The target was a RICIN domain-containing protein from Nostoc, a member of a family whose domains often bind sugars. The binder was a 65-residue minibinder, altered by a few substitutions at a time, with each mutant compared against the best design so far, here called the working design. Every structure and outcome below is a model's computed view of the interface; none was measured at the bench.

Target sequence: MASTLLTPGTHYYLINKESGKALDVVAHSKVDGANVQQWTKNQGENQQWLVQDAGNGTFNLINKESGKALDVVAHSKIDGANVQQWTKNQGENQQWLVQDAGNGTFNLINKESGKAL
Starting design: MKKEKIVLNKKSGGSPWIIMSEEEDKAMRGASPEMFEEYLKLKKEAREKGLTTKEFIELIKKARQ

Backbone model:
Amino acid sequence: MASTLLTPGTHYYLINKESGKALDVVAHSKVDGANVQQWTKNQGENQQWLVQDAGNGTFNLINKESGKALDVVAHSKIDGANVQQWTKNQGENQQWLVQDAGNGTFNLINKESGKAL
Amino acid sequence: MKKEKIVLNKKSGGSPWIIMSEEEDKAMRGASPEMFEEYLKLKKEAREKGLTTKEFIELIKKARQ
Repeated sequence: MASTLLTPGTHYYLINKESGKALDVVAHSKVDGANVQQWTKNQGENQQWLVQDAGNGTFNLINKESGKALDVVAHSKIDGANVQQWTKNQGENQQWLVQDAGNGTFNLINKESGKAL
Repeated sequence: MKKEKIVLNKKSGGSPWIIMSEEEDKAMRGASPEMFEEYLKLKKEAREKGLTTKEFIELIKKARQ
């Protein structure tokens, strides 16, 4: 389900409710395959994500610094699958559902695997 | 011992995420943990009421005085 608070063209920090840390591209990397982690929130552009409509009720999450999409490695469908940044494409492993999780928070669900970040 | 790794989880095991705009971040800079919990409550209410981003930012600012 799309959130009414997501505005095209706006960058967002994605903060893990449990840890309080921000979704972060490791080492400010601008290359395909760079790991995506959680890291202490700062003002870095590697922690800012553009939400782009993917056209089927899902979104691509594009890193402000690198221009690359949040991507599930190797189209994996298993628990524990790694996430990375990768050149944006049409793959469902780069498409994310934004689902209301209550209390002002959301689940980020990968379209291809049905699994949550 | 702390892991910064983010991985996919089964649906029931996923951690919820806060989606915070740049403007919300600016409005929340330096906020106490108590103010952050209030922010989450205001964010839920803003979504339920269909408030615009500008209206929500004003709620944050008023809550912080």

The starting design was modelled on the target in three parts. Its N-terminal loop ran past target Q37, Q38 and W39, then target G80, A81 and K115 to L117, with binder I6 and L8 supplying greasy contacts. A short strand, binder W17 to S21, paired through its backbone with target F106, I15 and Y13. Two helices added charged contacts: binder E22 with target K64, D25 with K41, E37 with K17, and R47 with D100.

The first mutant carried E4→T, I19→L and F36→Y. In the starting design, E4 formed a salt bridge with target K21 and lay on Q37, Q38 and W39; I19 packed against L6, Y12, L14 and F106; F36 had no steady target contact. The combination was expected to enhance affinity, and it became the working design. T4 gave up the salt bridge but hydrogen-bonded to Q37 and kept its backbone pairing with Q38. L19 still covered Y12, L14 and F106, while Y36 as yet touched nothing steadily. The contacts do not show which substitution helped.

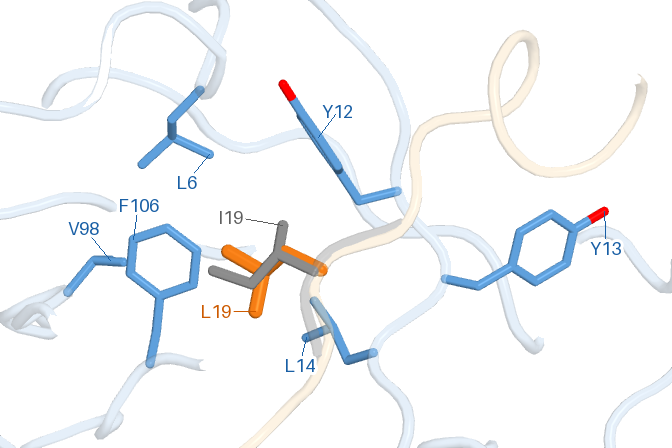
Close-up of I19→L, with the old side chain in gray, the new one in orange and target residues, including Y12, L14 and F106, in blue. Only one of the repeated predictions is pictured each time, with dashes for its possible hydrogen bonds; a bond that most other predictions lack is treated as absent in the text.

The next mutant combined L8→F, K44→R and R47→Q. L8 sat among target V72, A81, V83, W96, K115 and L117, K44 lay on N103, and R47 paired with D100 while touching L5 and F106. This mutant was predicted to be harmful, and the working design stood. F8 kept only L117 from that set, added A116 and lost its backbone bonds to G80 and A81. R44 held N103, but Q47 reached only L5. The larger phenylalanine probably fitted poorly where leucine had been.

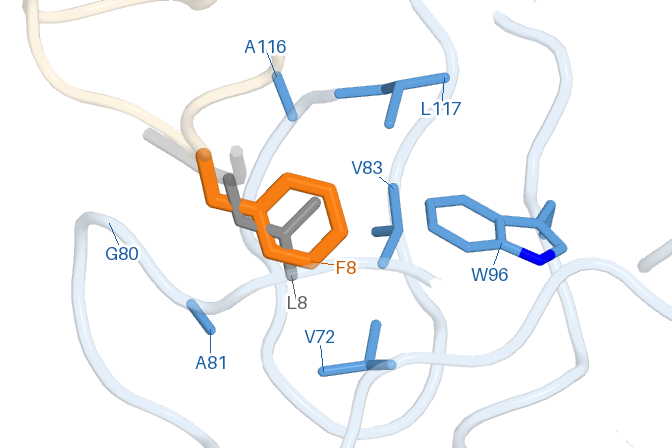
Close-up of L8→F, with target V72, A81, V83, W96 and L117 among the residues drawn.

M28→F was tried alone. M28, on the first helix, had no steady contact with the target. The substitution was predicted to be helpful and was carried forward. F28 did not touch the target either. Elsewhere, binder E22 now lay on Q48, D25 hydrogen-bonded to Q43, and Y36 packed on I15. The benefit may have been indirect, but the contacts do not establish how.

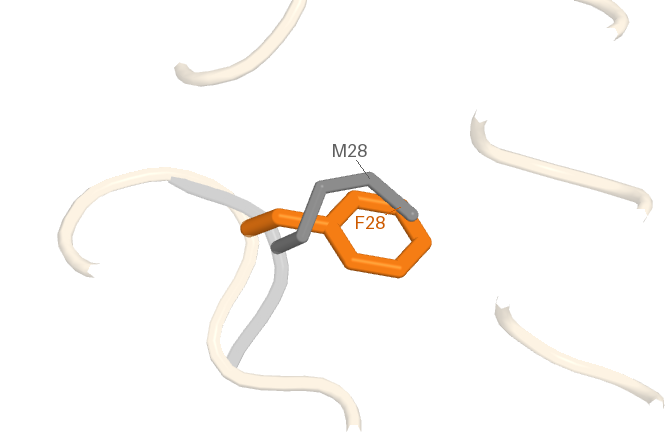
Close-up of M28→F, where no target residue lies close enough to be drawn.

D25→I was also a single substitution. D25 packed on target Y13, formed a salt bridge with K41 and hydrogen-bonded to Q43. Isoleucine here was expected to reduce affinity, so D25 stayed. I25 still packed on Y13 and K41, but both polar contacts were gone. A likely reason is that an uncharged side chain cannot answer the lysine's positive charge.

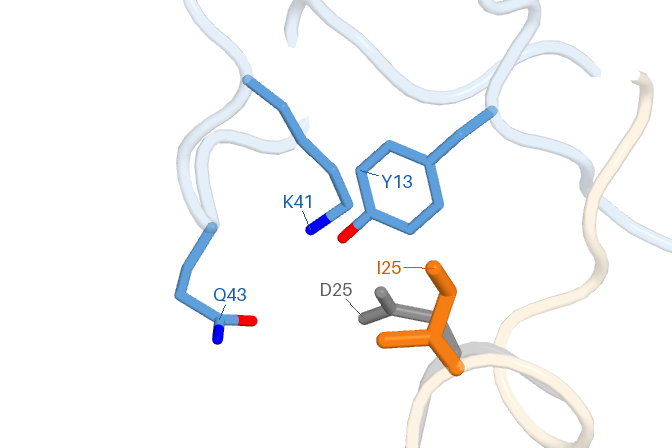
Close-up of D25→I beside target Y13, K41 and Q43.

Then came L8→V, W17→L and A31→S together. L8 filled the greasy patch described above. W17 packed on target L14, I15, N16, L23, L108 and L117 and also hydrogen-bonded to the backbone of L117; A31 had no steady contact. The mutant was predicted to be strongly harmful and was set aside. V8 kept its backbone bonds and most of its packing, whereas L17 retained only N16 and L108 as packing partners. S31 merely grazed G20. Leucine's smaller, non-aromatic side chain probably could not cover what tryptophan had.

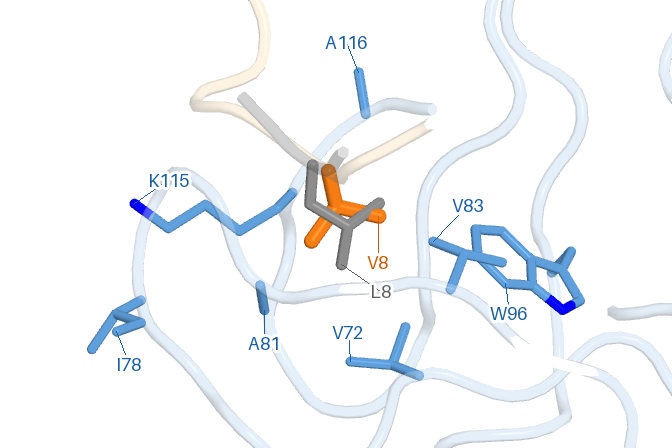
Close-up of L8→V, with target V72, A81, V83, W96 and K115 among the residues drawn.

Another mutant paired T4→K with I18→K and M20→L. T4 packed on target Q37 and W39, I18 on I15 and K17, and M20 on I15; all three also made backbone pairings. A large loss of affinity was expected, and the working design was unchanged. The model could not settle on a placement for this mutant, so no new contacts can be read. One plausible factor is the like charge that K18 would bring toward target K17.

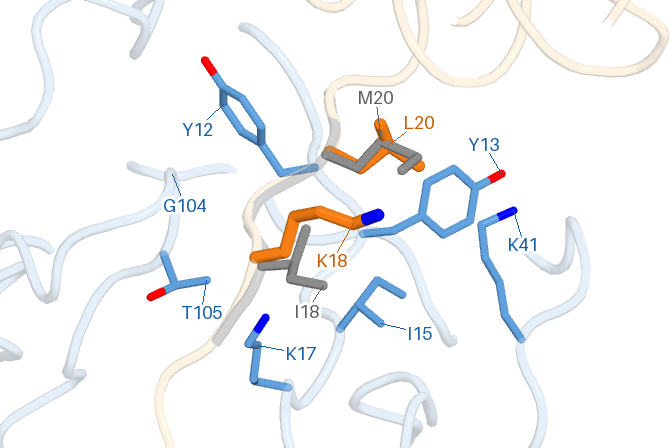
Close-up of I18→K and M20→L, with target Y13, I15 and K17 among the residues drawn.

K11→R, E24→Y and R47→L followed. K11 brushed target Q99, I109, G114 and A116, and E24 brushed L5. R47 now hydrogen-bonded to the backbone of S3, packed on L5 and paired with D100. This mutant, too, was predicted to be strongly harmful, and none of it was kept. R11 gained a hydrogen bond to Q99 and packing on I109, Y24 still only skimmed L5, and L47 packed on T4 and L5. Leucine's lack of charge, which left D100 unpaired, may have outweighed those gains.

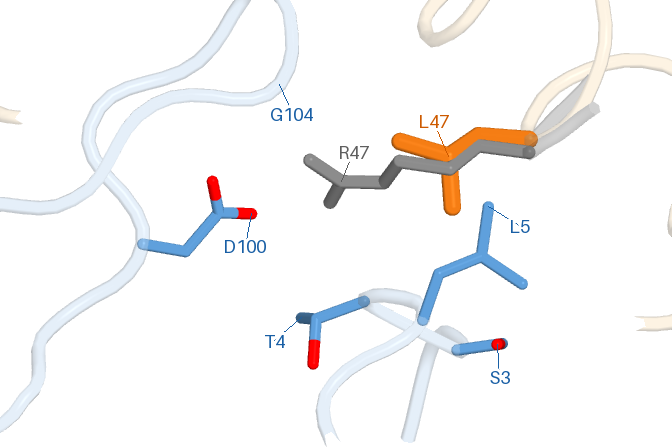
Close-up of R47→L near target S3, L5 and D100.

The next trio was V7→A, Y36→R and K43→R. V7 packed on target G80 and A81, Y36 on I15 and G20, and K43 on L5 and G104 with a hydrogen bond to the backbone of G104. The mutant was expected to reduce affinity, leaving the working design in place. A7 held only G80. R36 hydrogen-bonded to the backbone of K17 but left I15, and R43 shifted its hydrogen bonding to the backbones of T4 and L5. Loss of greasy surface at positions 7 and 36 is a reasonable suspect.

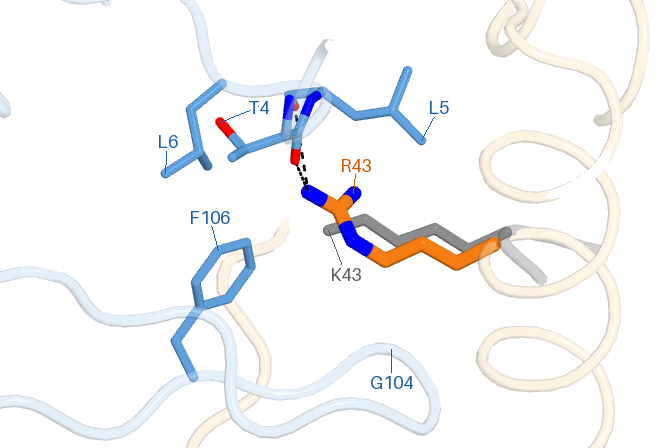
Close-up of K43→R, with target T4, L5 and G104 among the residues drawn.

W17→Y, M20→K and E37→D were then combined. W17 filled its broad greasy site, M20 packed on target I15, and E37 formed a salt bridge with K17. The mutant was predicted to be strongly harmful, and all three original residues remained. No reliable placement emerged, so its contacts are unknown. A charged lysine in place of M20, beside greasy I15, is one likely problem.

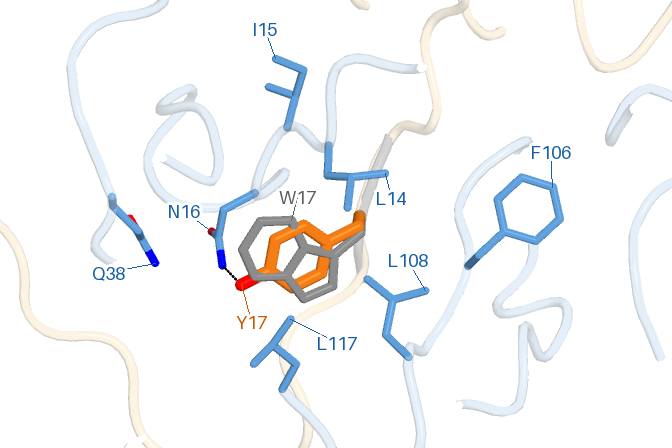
Close-up of W17→Y, with target L14, I15, F106, L108 and L117 among the residues drawn.

S15→A, E37→S and F56→L came next. S15 hydrogen-bonded to target N16 and touched E18, E37 paired with K17, and F56 packed on L5. Together they were predicted to be harmless, with affinity about level, and the working design was retained. A15 packed on T105 and F106 and its backbone bonded to T105; S37 touched nothing steadily; L56 still covered L5. New contacts elsewhere, including binder K11 with Q99, may have offset the lost salt bridge.

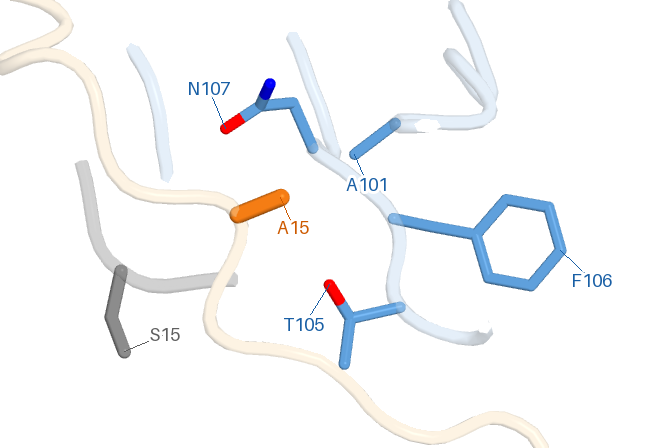
Close-up of S15→A, with the old binder laid onto the new pose and target T105 and F106 among the residues drawn.

In the following mutant, M20→F, S21→Q and E22→Q changed three neighbors. M20 packed on target I15, S21 on Y12, and E22 on H11 and Q48 while forming a salt bridge with K64. A large drop in affinity was expected, and the trio was not adopted. F20 packed on Y13 and K41 instead, and Q21 reached T10 as well as Y12. Q22 kept only its backbone pairing with H11; being neutral, it could not replace the salt bridge, which may have contributed.

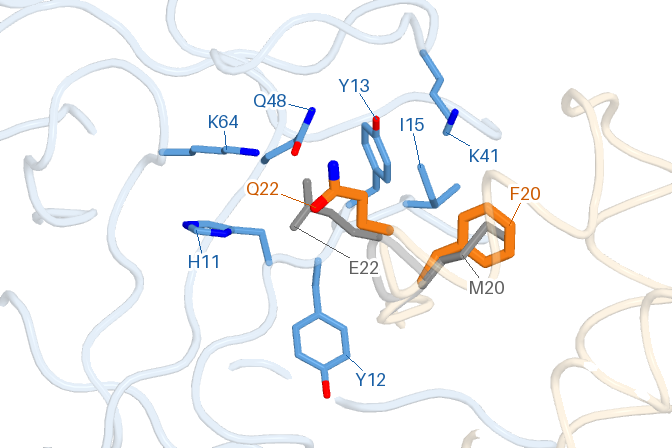
Close-up of M20→F and E22→Q, with target Y13, I15, K41 and K64 among the residues drawn.

Y36→P was tested by itself. Y36, on the second helix, packed on target I15 and G20. Proline was predicted to be strongly harmful, and Y36 was retained. P36 touched only G20, and although binder M35 moved onto I15, contacts from S15, I18 and M20 were lost. Proline commonly disturbs helices, which probably explains why the damage spread.

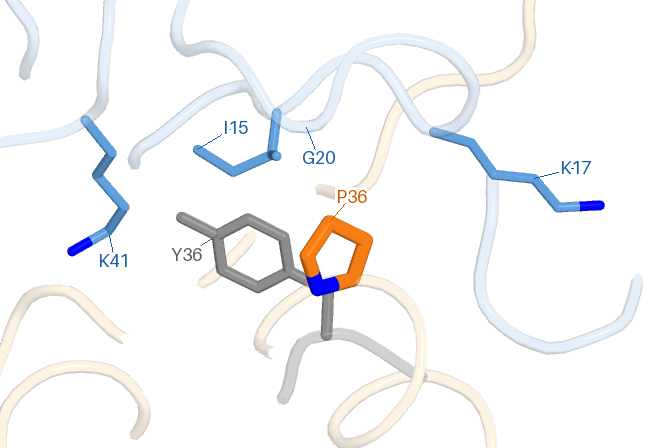
Close-up of Y36→P, with target I15, K17, G20 and K41 drawn.

V7→F, L19→D and E22→A made up the next mutant. V7 packed on target G80 and A81, L19 on Y12, L14 and F106, and E22 held K64, H11 and Q48. The set was expected to reduce affinity greatly, so the working design continued unchanged. The model gave no dependable placement. An acidic side chain at position 19, facing a greasy and aromatic site, is a likely contributor.

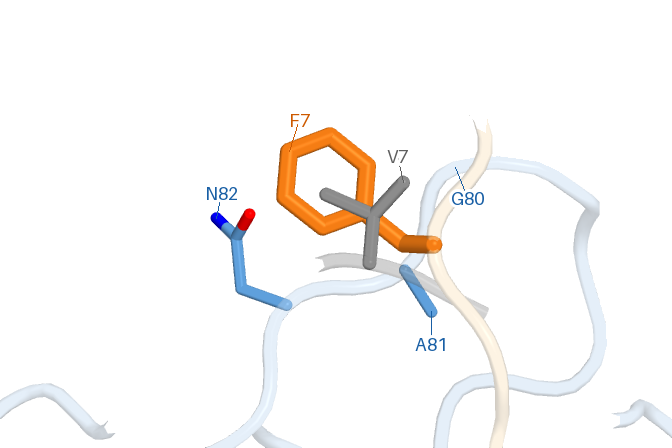
Close-up of V7→F, with the mutant laid onto the earlier design's pose near target G80, A81 and N82.

L8→A was joined by M20→L and Y36→F. L8 occupied its greasy patch, M20 packed on target I15, and Y36 on I15 and G20. The mutant was predicted to be strongly harmful and went no further. A8 kept its backbone bonds to G80 and A81 but none of its packing. L20 moved from I15 to Y13, while F36 kept both of tyrosine's packing partners. Alanine was probably too small to fill the patch.

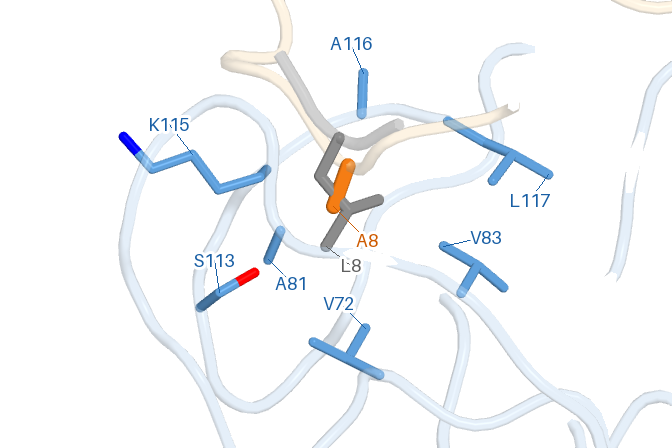
Close-up of L8→A, with target V72, A81, V83, K115 and L117 among the residues drawn.

Next, T4→K, W17→F and L19→I were combined. T4 packed on target Q37 and W39, W17 filled its broad site, and L19 covered Y12, L14 and F106. The result was expected to reduce affinity, and the working design held. K4 kept only its backbone pairing with Q38. F17 preserved most of the packing but lost L23 and the hydrogen bond to the backbone of L117, while I19 added L6. Phenylalanine's smaller, less polar ring may explain part of the loss.

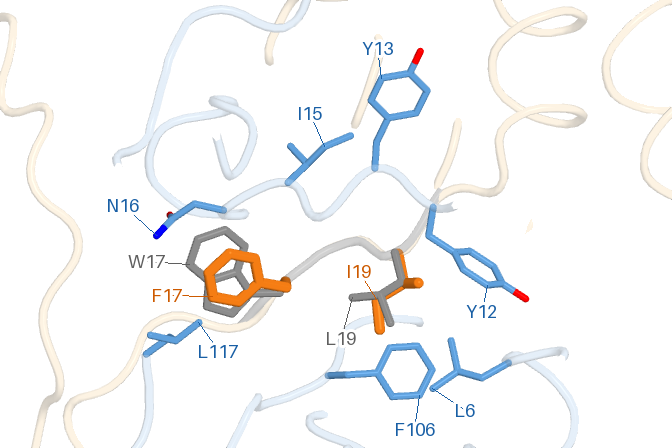
Close-up of W17→F and L19→I, with target L6, Y12, I15, F106 and L117 among the residues drawn.

L8→V returned in a mutant with K10→D and P16→T. L8 sat in its greasy patch, the backbone of K10 bonded to target D79, and P16 packed on K17 and T105 while pairing with the backbone of K17. This combination was predicted to be helpful, and all three substitutions entered the working design. V8 kept its backbone bonds and most of its packing, adding A116 but losing V83. T16 replaced packing with a hydrogen bond to T105, a contact that its polar side chain suits. D10 lay close to D79, a like-charge pairing that would not be expected to help, so the gain cannot be assigned to any one substitution.

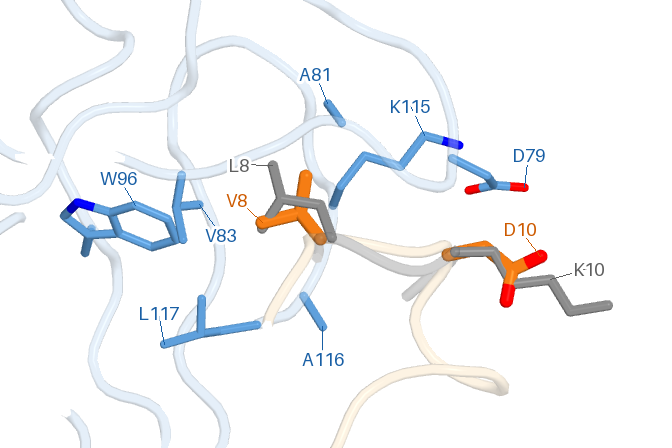
Close-up of L8→V and K10→D, with target D79, A81, W96, K115 and L117 among the residues drawn.

The last mutant carried K11→Y, W17→N and R47→T. K11 brushed target A116, W17 filled its broad greasy site, and R47 bonded to the backbone of S3, packed on L5 and paired with D100. It was predicted to be strongly harmful, and no substitution was adopted. Y11 gained N107 and I109, but N17 packed only on L108, despite a side-chain hydrogen bond to the backbone of F106, and T47 barely reached S3 and L5. Small, polar asparagine was probably a poor replacement for tryptophan in a greasy site.

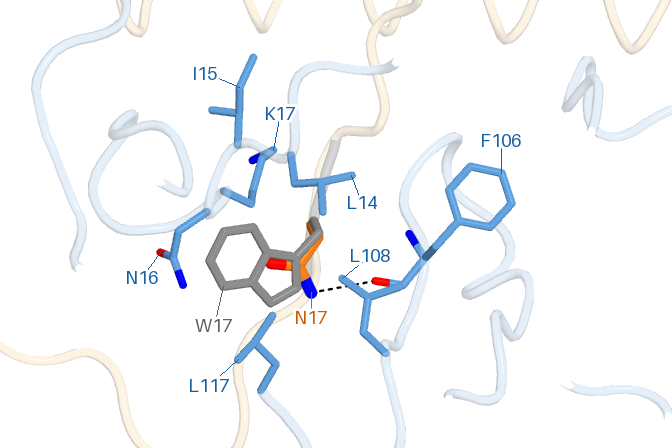
Close-up of W17→N, with target L14, I15, F106, L108 and L117 among the residues drawn.

The best design overall was therefore the mutant that introduced V8, D10 and T16, which also carried T4, L19, F28 and Y36 from earlier steps. It was predicted to bind far more strongly than the starting design.

Final design: MKKTKIVVNDKSGGSTWILMSEEEDKAFRGASPEMYEEYLKLKKEAREKGLTTKEFIELIKKARQ

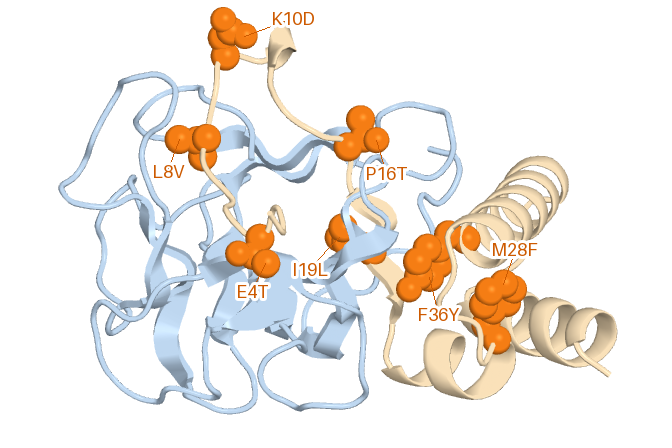
The whole final complex, with the target in pale blue, the binder in pale orange and the side chains that differ from the start as orange spheres.

For this target, the predictions favored a greasy, well-filled center. Position 17 called for tryptophan: leucine, tyrosine, phenylalanine and asparagine all appeared in losing mutants, though never alone. Position 8 favored a mid-sized greasy side chain. Valine appeared in both a losing and a winning mutant, so it was at least tolerated, while phenylalanine and alanine appeared only in losing ones. Position 19 favored leucine or perhaps isoleucine over an acid, and methionine at position 20 outlasted every replacement, again only in combinations.

Around that center, charge mattered. The clearest case was D25, whose replacement by isoleucine alone was predicted to be harmful; an acid there suits target K41. E22 facing K64 and R47 facing D100 look worth keeping, although their substitutions were always accompanied by others. The salt bridge from E37 seemed less critical, since serine was tolerated alongside two other changes. At position 36, an aromatic residue that packs on I15 and G20 is the sensible choice, and proline is to be avoided. Finally, F28 is a reminder that a residue without target contacts can still improve a prediction, even when the interface does not show why.